Editing a nanobody against a Kurthia GRAM domain protein

The binder covers a surface of the Kurthia GRAM domain protein made up of a short helix near the N-terminus, several β-strands and their connecting loops. It is a nanobody, with three variable loops (CDR1 to CDR3) on a conserved framework. Every structure and effect described here is predicted, and none rests on measurement.

Target sequence: MENTTSISTHLHAFLNKNERVQVQLVGNFAYVHAETKGTLFATNERICFYAHDDSAFLTFDYYEIDAVILHPDEVIFYNQGERHILSDIEQGNVEEFNQFVIDRMQIKS

Starting binder sequence: QVQLQESGGGLVQAGGSLRLSCAASGRTDGTYLMGWFRKAPGKEREFVAAIRLSDGDTYYADSVKGRFAFSRDNAKNTVYLQMNSLKPEDTAVYYCVAYKRSNGRGSSTLFKTYWGQGTQVTVSS

Modelled complex:
């Protein structure tokens, strides 16, 4: 059994050619006016969120990310002054995700 | 706002074929991806197929791969789902969807999903 990802086949349709998912988390994402369960994933180009109710797909280019706040159980980042939180994480490694994003922020400028 | 209208559903015997159509009207600019989902009683909504409009690449759920074919008519803002070798487990309401940029900020940060009304497909044994 080599497949444990929550990324479905149709989510790859949202990615650019040569864009690859590198790390992902499943949890509740606080965006706009609601919290919704979904997959937060980082690619070689950006952070993305897909709502599991199929209502929306969000992207955050690395050069637009202002900060990542380290927390053991949540992912917290700022995008163009707005705070975004993934909480109640039930799949994935928070530290791995944060490190990947931070590394990409230092490369992108 | 984009409006999506499905057609082509109906009753068909197992092994048969149907062709679903989805016509998009209204504000169709900024549509990134079009696709099909289906919902059967007692089951969660399921992805069926999608096409990325920028390059025409298609994506299929494993349960329909090799049996269903997605296509589009660029001139008519219409997408099609050819459904062959139909099985009773394909019985569902089929929904056309479009993922479209939802605001005028000039950013690709949010793609909102627009849904059609659905068309019933029933496959009898």
């Amino acid at each position: 059994m080599e497949n444990t990802t929550s990324i479905s086949t149709h989510l790859h349709a949202f990615l650019n050619k040569n864009e690859r998912v590198q790390v992902q988390l499943v949890g509740n994402f606080a965006y706009v006016h609601a919290e919704t369960k979904g997959t937060l994933f980082a690619t070689n180009e950006r952070i993305c969120f897909y709502a599991h109710d199929d209502s929306a797909f969000l992207t955050f280019d690395y050069y637009e990310i202002d900060a990542v706040i380290l927390h053991p159980d949540e992912v917290i980042f700022y995008n163009q002054g707005e705070r975004h939180i993934l909480s109640d994480i039930e799949q994935g490694n928070v530290e791995e995700f944060n490190q990947f994003v931070i590394d990409r922020m230092q490369i992108k400028s | 706002q984009v409006q999506l209208q499905e057609s082509g559903g109906g009753l068909v015997q197992a092994g048969g074929s149907l062709r679903l159509s989805c016509a998009a009207s209204g504000r169709t600019d900024g549509t990134y991806l079009m696709g099909w989902f289906r919902k059967a009683p007692g089951k969660e909504r399921e992805f069926v197929a999608a096409i990325r409009l920028s390059d025409g690449d298609t994506y299929y759920a494993d349960s329909v791969k090799g049996r269903f074919a997605f296509s589009r008519d660029n001139a008519k803002n219409t997408v099609y789902l050819q459904m062959n070798s139909l099985k009773p487990e394909d019985t569902a309401v089929y929904y056309c969807v479009a993922y479209k940029r939802s605001n005028g900020r000039g950013s690709s940060t949010l793609f909102k999903t627009y849904w059609g009304q659905g068309t019933q497909v029933t496959v009898s044994s």

Numbering is sequential along each chain, without an antibody scheme. Edits always refer to the binder. Each design is made from and compared with the baseline, the best design up to that point.

The effect of Asp55→Asn/Tyr59→Arg on predicted binding is strongly negative. In CDR2, Asp55 only grazes target Lys17, while Tyr59 rests on target His12 and Ala13. The variant cannot be placed reliably. Trading the ring for a flexible cation may remove support at the helix, but either edit could be responsible.

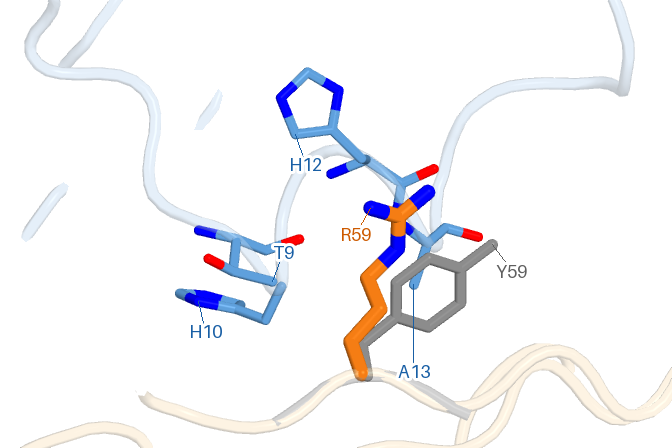
Tyr59→Arg laid onto the baseline pose near target His12 and Ala13, with the old side chain gray, the new one orange and target residues blue. Each close-up shows one of several predicted models, with close polar atoms joined by dashes; a bond that most other predictions lack is treated as absent in the text.

The Asp55→Gln/Leu110→Phe variant is predicted to keep about the same affinity. Gln55 has no lasting contact. In CDR3, Phe110 retains leucine's contact with target Leu58 and adds Ala56, while binder residues 106 and 107 pick up target Asn79, His84 and Phe60. The extra contacts bring no net benefit, and the baseline stands.

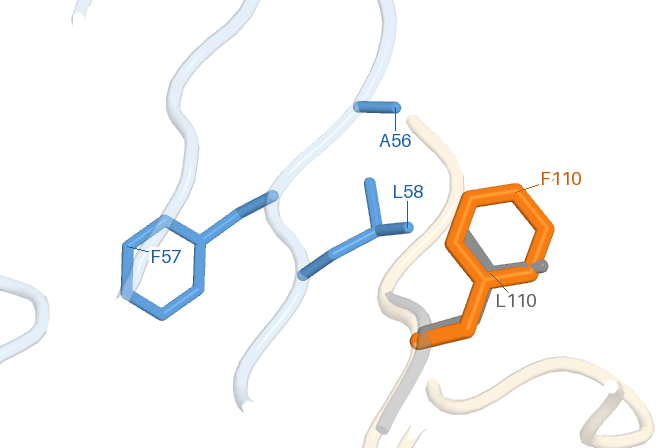
Leu110→Phe with target Ala56, Phe57 and Leu58.

Once Tyr32→Ile/Tyr99→Arg is introduced, the modelled interaction weakens sharply. Both tyrosines, in CDR1 and CDR3 respectively, lie against target Phe14. Tyr32 also hydrogen bonds to its backbone, and Tyr99 to target Tyr50. No dependable pose emerges, plausibly because the phenylalanine loses its aromatic neighbours.

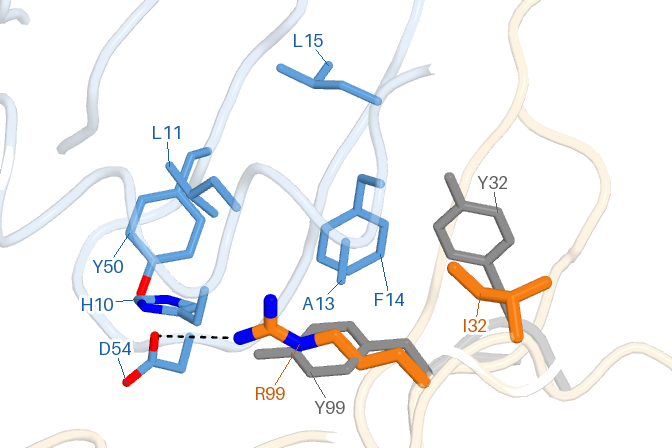
Tyr32→Ile and Tyr99→Arg with target Ala13, Phe14 and Tyr50.

The Tyr32→Asp/Thr58→Ile variant is expected to bind far less tightly than the baseline, and its pose is again uncertain. Binder Thr58 in CDR2 has no consistent contact to lose, so suspicion falls on replacing Tyr32 with a carboxylate beside target Phe14. An indirect effect of Ile58 remains possible.

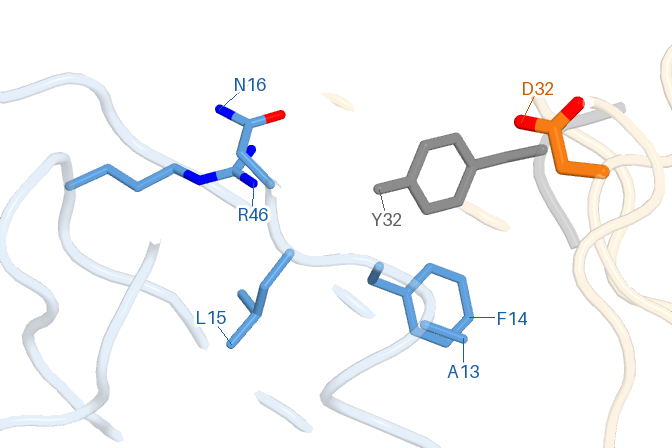
Tyr32→Asp with target Ala13, Phe14 and Leu15.

The effect of Phe111→Leu on computed binding is positive. This CDR3 residue keeps its backbone hydrogen bond and side-chain contact with target Phe57, and now also meets target Phe14. Leucine may fit between these rings better than another rigid ring does. Binder Gly106 gains backbone bonds to target Asn79 and His84, and Ser107 reaches target Phe60. This design becomes the baseline.

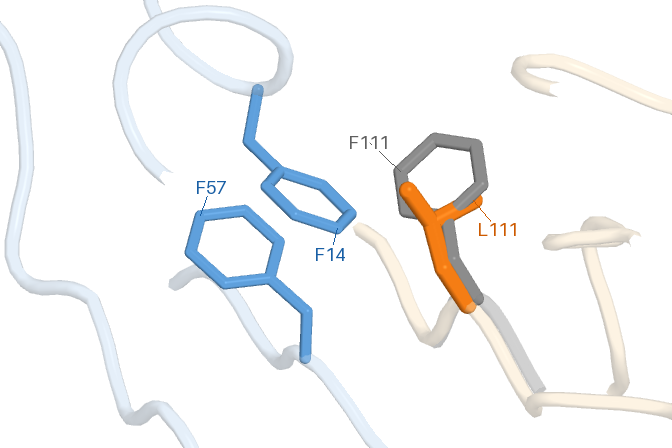
Phe111→Leu with target Phe14 and Phe57.

The Tyr99→Trp/Leu110→Phe variant gains predicted affinity. Trp99 stays against target Phe14, and Phe110 adds target Tyr31 to its contact with Leu58. Binder Gly106 trades target Asn79 for Gln80, while Ser107 bonds to Asn79. Larger rings probably cover more nonpolar surface, although neither edit is isolated and Phe110 appeared earlier in a neutral pair. Both are carried forward.

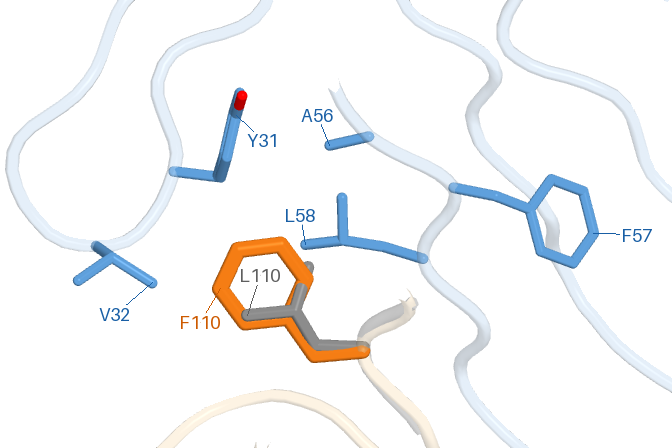
Leu110→Phe with target Tyr31, Val32 and Leu58.

Once Tyr59→Asp/Gly106→Asp is introduced, the predicted interaction becomes much weaker. Asp59 still touches target His12 and Ala13, and even bonds to the Ala13 backbone. Asp106, however, loses glycine's backbone bonds to target Gln80 and His84, and binder Arg105 and Ser107 let go of target Glu82, Phe60 and Asn79. The acid may dislodge this part of CDR3, perhaps through repulsion from Glu82. The baseline is unchanged.

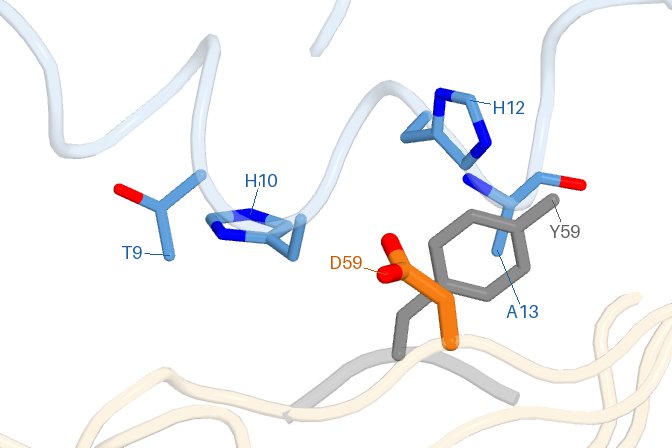
Tyr59→Asp with target His12 and Ala13.

The Leu33→His/Tyr59→Trp variant is modelled to bind far less tightly than the baseline. His33 in CDR1 keeps leucine's contacts with target Ala13 and Phe14 and adds a bond to the Ala13 backbone, while Trp59 extends to target Thr9. Binder Arg105 and Gly106 lose target Glu82 and Gln80, respectively. The contacts hardly explain so large a drop, though burying polar histidine could be costly.

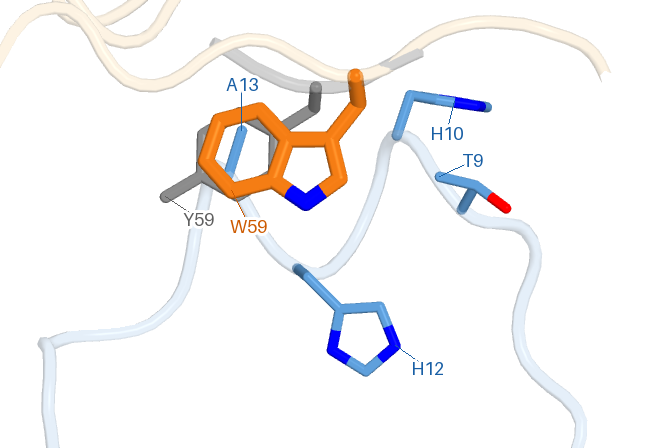
Tyr59→Trp with target Thr9, His12 and Ala13.

The effect of Gly104→Tyr/Thr113→Ser on predicted binding is positive. Both sit in CDR3. Where Gly104 merely brushes target Gln80, Tyr104 lies across target Val32, Leu58 and His84 and hydrogen bonds to the histidine. Ser113 preserves threonine's bonds to the backbone of target Asp54 and Ser55. Nearby, Gly106 returns from target Gln80 to Asn79, and Ser107 loses its Asn79 bond. The added ring is the likelier contributor, but it is not tested alone. The pair enters the baseline.

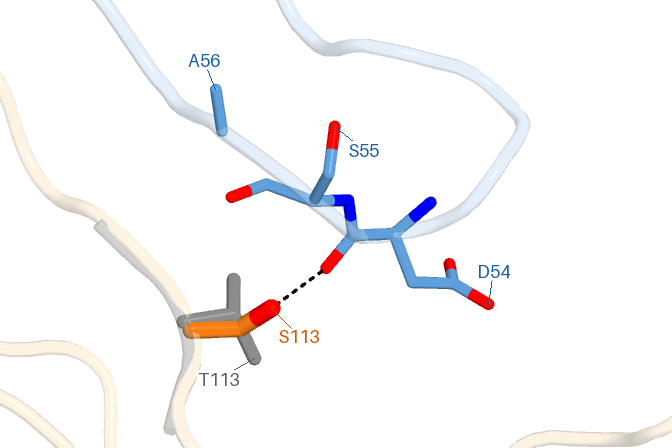
Thr113→Ser with target Asp54, Ser55 and Ala56.

The Ser108→Thr variant essentially keeps its computed affinity. Like serine, threonine at this CDR3 position pairs its backbone with target Thr59 and hydrogen bonds to target Glu64 and the Asp61 backbone. Its added contact with Glu64 brings no evident advantage, so serine stays.

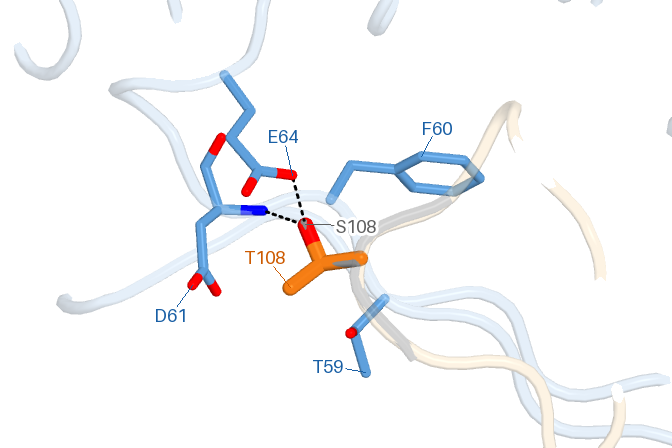
Ser108→Thr with target Thr59, Asp61 and Glu64.

Once Leu111→Tyr/Ser113→Asn is introduced, the modelled interaction weakens greatly. Tyr111 still meets target Phe14 and Phe57. Asn113 keeps its backbone pairing with target Ser55 but loses serine's side-chain bond there, and binder Tyr104 loses its bond to target His84. Crowding is plausible, since leucine also outperforms phenylalanine at 111, but Asn113 may share the cost.

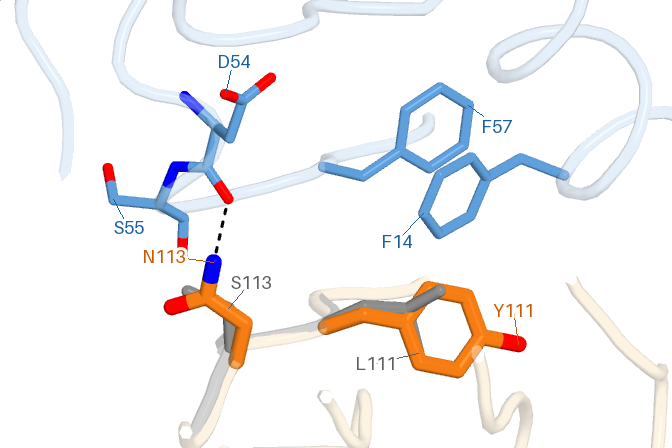
Leu111→Tyr and Ser113→Asn with target Phe14, Asp54, Ser55 and Phe57.

The Ser108→Ile/Leu111→Ile variant is predicted to bind far less tightly than the baseline. Ile108 touches target Phe60 but abandons the bonds to Thr59, Asp61 and Glu64. Ile111 retains leucine's contacts, while binder Tyr104 and Gly106 lose part of their hold. A bulky nonpolar residue at 108 may disturb the backbone pairing, though the changed branching at 111 could also matter.

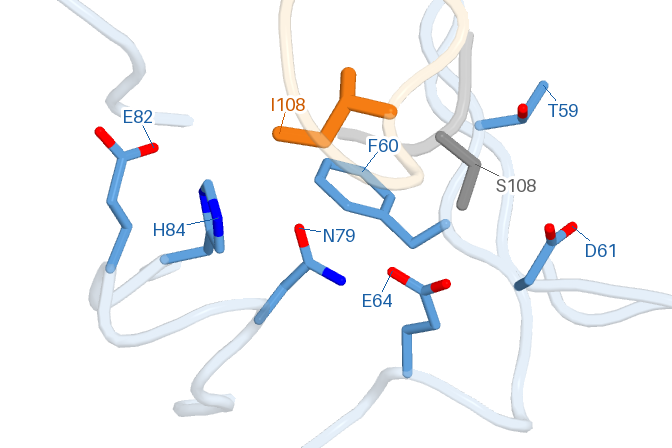
Ser108→Ile with target Thr59, Phe60, Asp61 and Glu64.

The effect of Trp99→Val/Gly106→Tyr on computed binding is negative. Val99 still touches target Phe14 but lacks the contact that Trp99 makes with target Asp54 in this baseline. Tyr106 reaches target Glu82 and keeps the bond to His84, but loses that to Asn79. Binder Tyr104 and Ser113 also shed bonds. Reduced coverage at 99 and lost flexibility at 106 are both plausible causes.

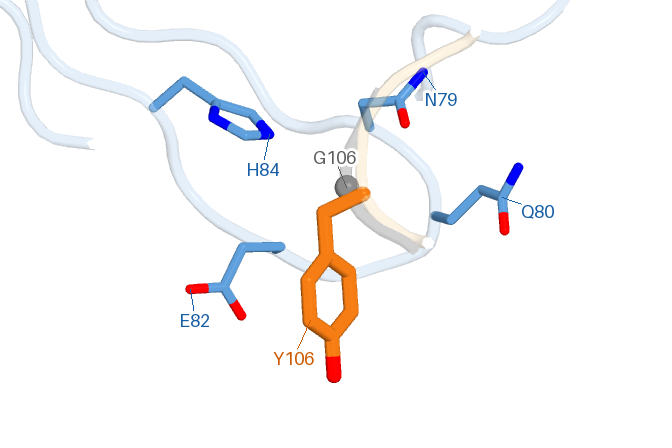
Gly106→Tyr with target Asn79, Glu82 and His84.

The Tyr59→Leu/Ser107→Phe variant roughly keeps its predicted affinity. Leu59 adds target Thr9 and His10 to its helix contacts. Phe107 spreads beyond serine's partners, target Leu58 and Phe60, onto Tyr31, Val32 and His84. Meanwhile binder Tyr104 loses its Leu58 contact and His84 bond, suggesting that the two rings compete for one patch. Neither edit is retained.

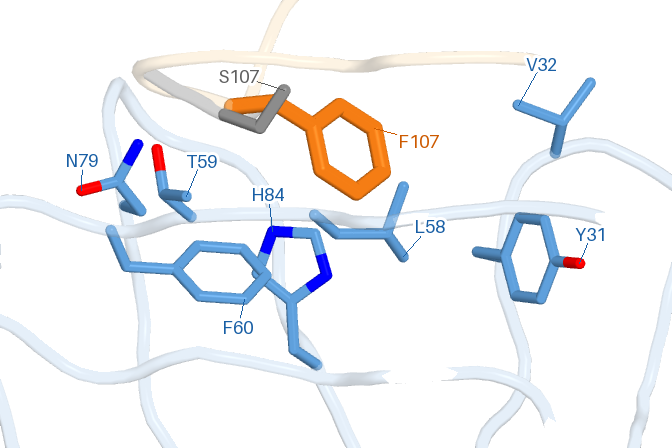
Ser107→Phe with target Tyr31, Val32, Leu58, Phe60 and His84.

Once Tyr104→Lys/Ser108→Gly is introduced, the predicted interaction weakens. Lys104 finds no stable partner in place of target Val32, Leu58 and His84. Gly108 exchanges serine's bonds for a backbone bond to target Asn79, and binder Gly106 and Thr109 also lose bonds. Removing the ring while making the backbone more flexible probably loosens the loop.

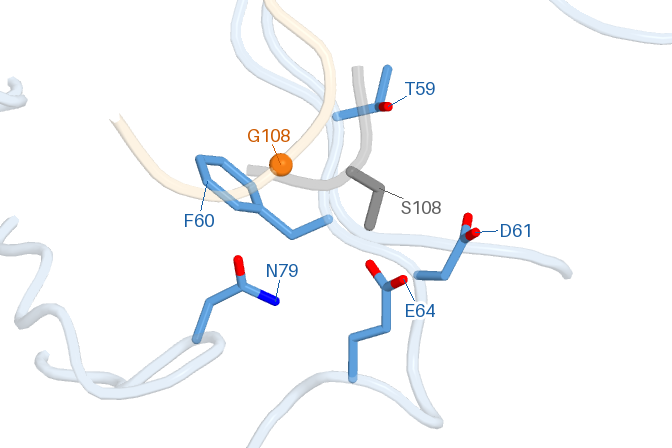
Ser108→Gly with target Thr59, Asp61, Glu64 and Asn79.

The Leu111→Asn variant is expected to bind less tightly than the baseline. Asparagine keeps the contact and backbone pairing with target Phe57 and adds a side-chain bond to that backbone, but it loses target Phe14. Binder Thr109 also loses some contact with target Thr59. A new hydrogen bond apparently cannot replace nonpolar filling between the rings.

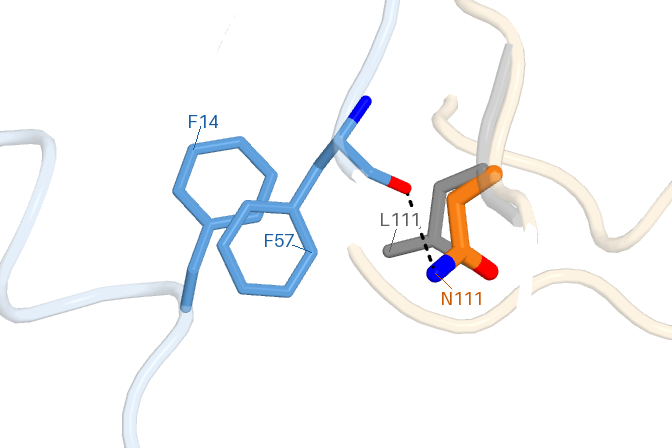
Leu111→Asn with target Phe14 and Phe57.

The effect of Ser108→Ala/Ser113→Ala on modelled binding is about neutral. The serines' bonds to target Asp61, Glu64, Asp54 and Ser55 disappear, yet the alanines keep their backbone pairing with target Thr59 and Ser55. Small size and main-chain pairing thus seem more important here than the hydroxyls. The baseline keeps both serines.

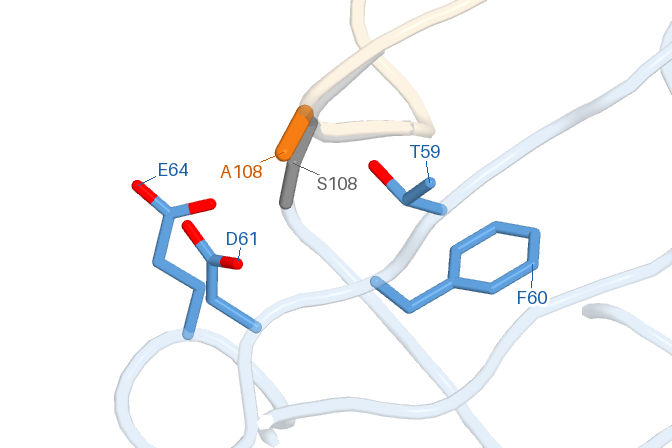
Ser108→Ala with target Thr59, Asp61 and Glu64.

The Leu33→Lys/Ser108→Glu variant loses a great deal of predicted affinity and yields no trustworthy pose. In the baseline geometry, lysine would put a charge against nonpolar target Ala13 and Phe14, and glutamate would sit beside acidic target Asp61 and Glu64. Either mismatch could account for the loss.

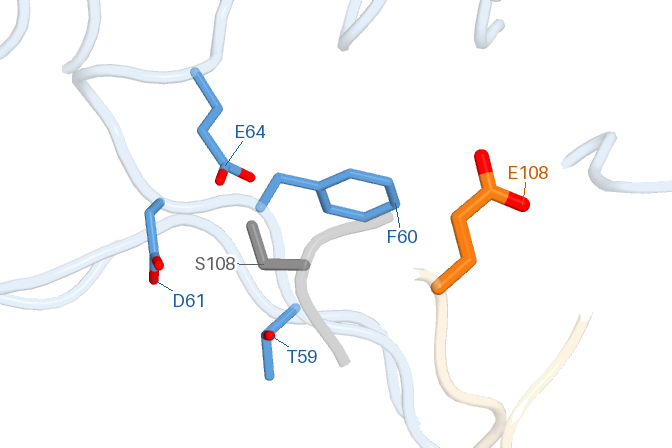
Ser108→Glu laid onto the baseline pose near target Asp61 and Glu64.

Once Arg52→Tyr/Ser107→Gly is introduced, the computed interaction weakens drastically. Arg52 in CDR2 hydrogen bonds to the backbone of target Ala13 and Leu15, whereas tyrosine only skims Ala13, and binder Leu33 loses that residue too. Gly107 gives up target Leu58 and Phe60 for a backbone bond to Asn79. Arginine probably caps the end of the helix in a way tyrosine cannot, although both edits remove contacts.

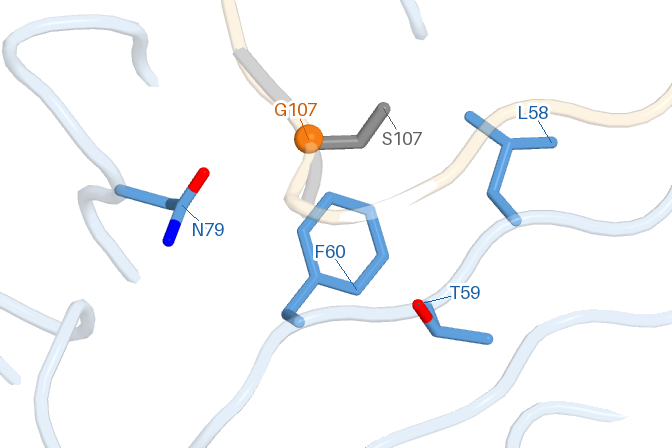
Ser107→Gly with target Leu58, Phe60 and Asn79.

The best design overall carries Tyr99→Trp/Gly104→Tyr/Leu110→Phe/Phe111→Leu/Thr113→Ser, all in CDR3. It is predicted to bind far better than the starting nanobody, and its interface is modelled with confidence.

Final binder sequence: QVQLQESGGGLVQAGGSLRLSCAASGRTDGTYLMGWFRKAPGKEREFVAAIRLSDGDTYYADSVKGRFAFSRDNAKNTVYLQMNSLKPEDTAVYYCVAWKRSNYRGSSTFLKSYWGQGTQVTVSS

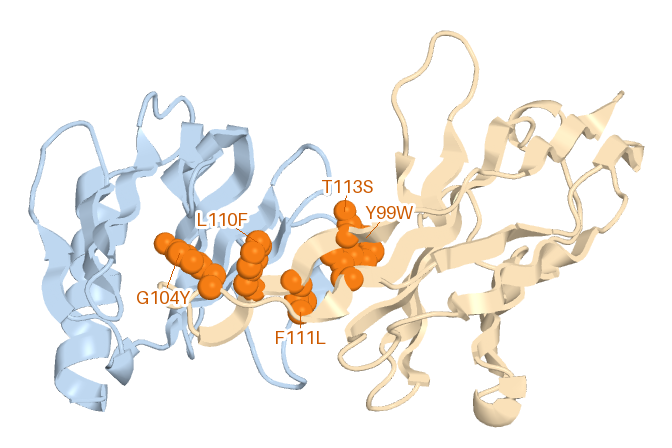
The final complex, with the target pale blue, the binder pale orange and side chains that differ from the start shown as orange spheres.

The predictions favor a CDR3 whose backbone pairs along the target from Ser55 through Phe57 to Thr59, with small residues at binder positions 108 and 113. Leucine at 111, against target Phe14 and Phe57, has the clearest support, outperforming phenylalanine and asparagine in single edits. Aromatic residues at 99, 104 and 110 appear to suit target Phe14 and the patch around Tyr31, Val32, Leu58 and His84, with glycine at 106 allowing backbone bonds to the nearby target residues.

At the target helix, the predictions favor keeping binder Tyr32, Leu33 and Arg52, with tyrosine or possibly leucine at 59. Framework Phe37, Arg45 and Trp115 meet target Asp54, the arginine through a salt bridge, and Phe47 meets target His10, but these positions remain untested. With the caveat that most evidence comes from paired edits, the predictions disfavor charged or small polar replacements around target Phe14, acids at binder 106 or 108, bulk at 108 or 113, and glycine at 107 or 108.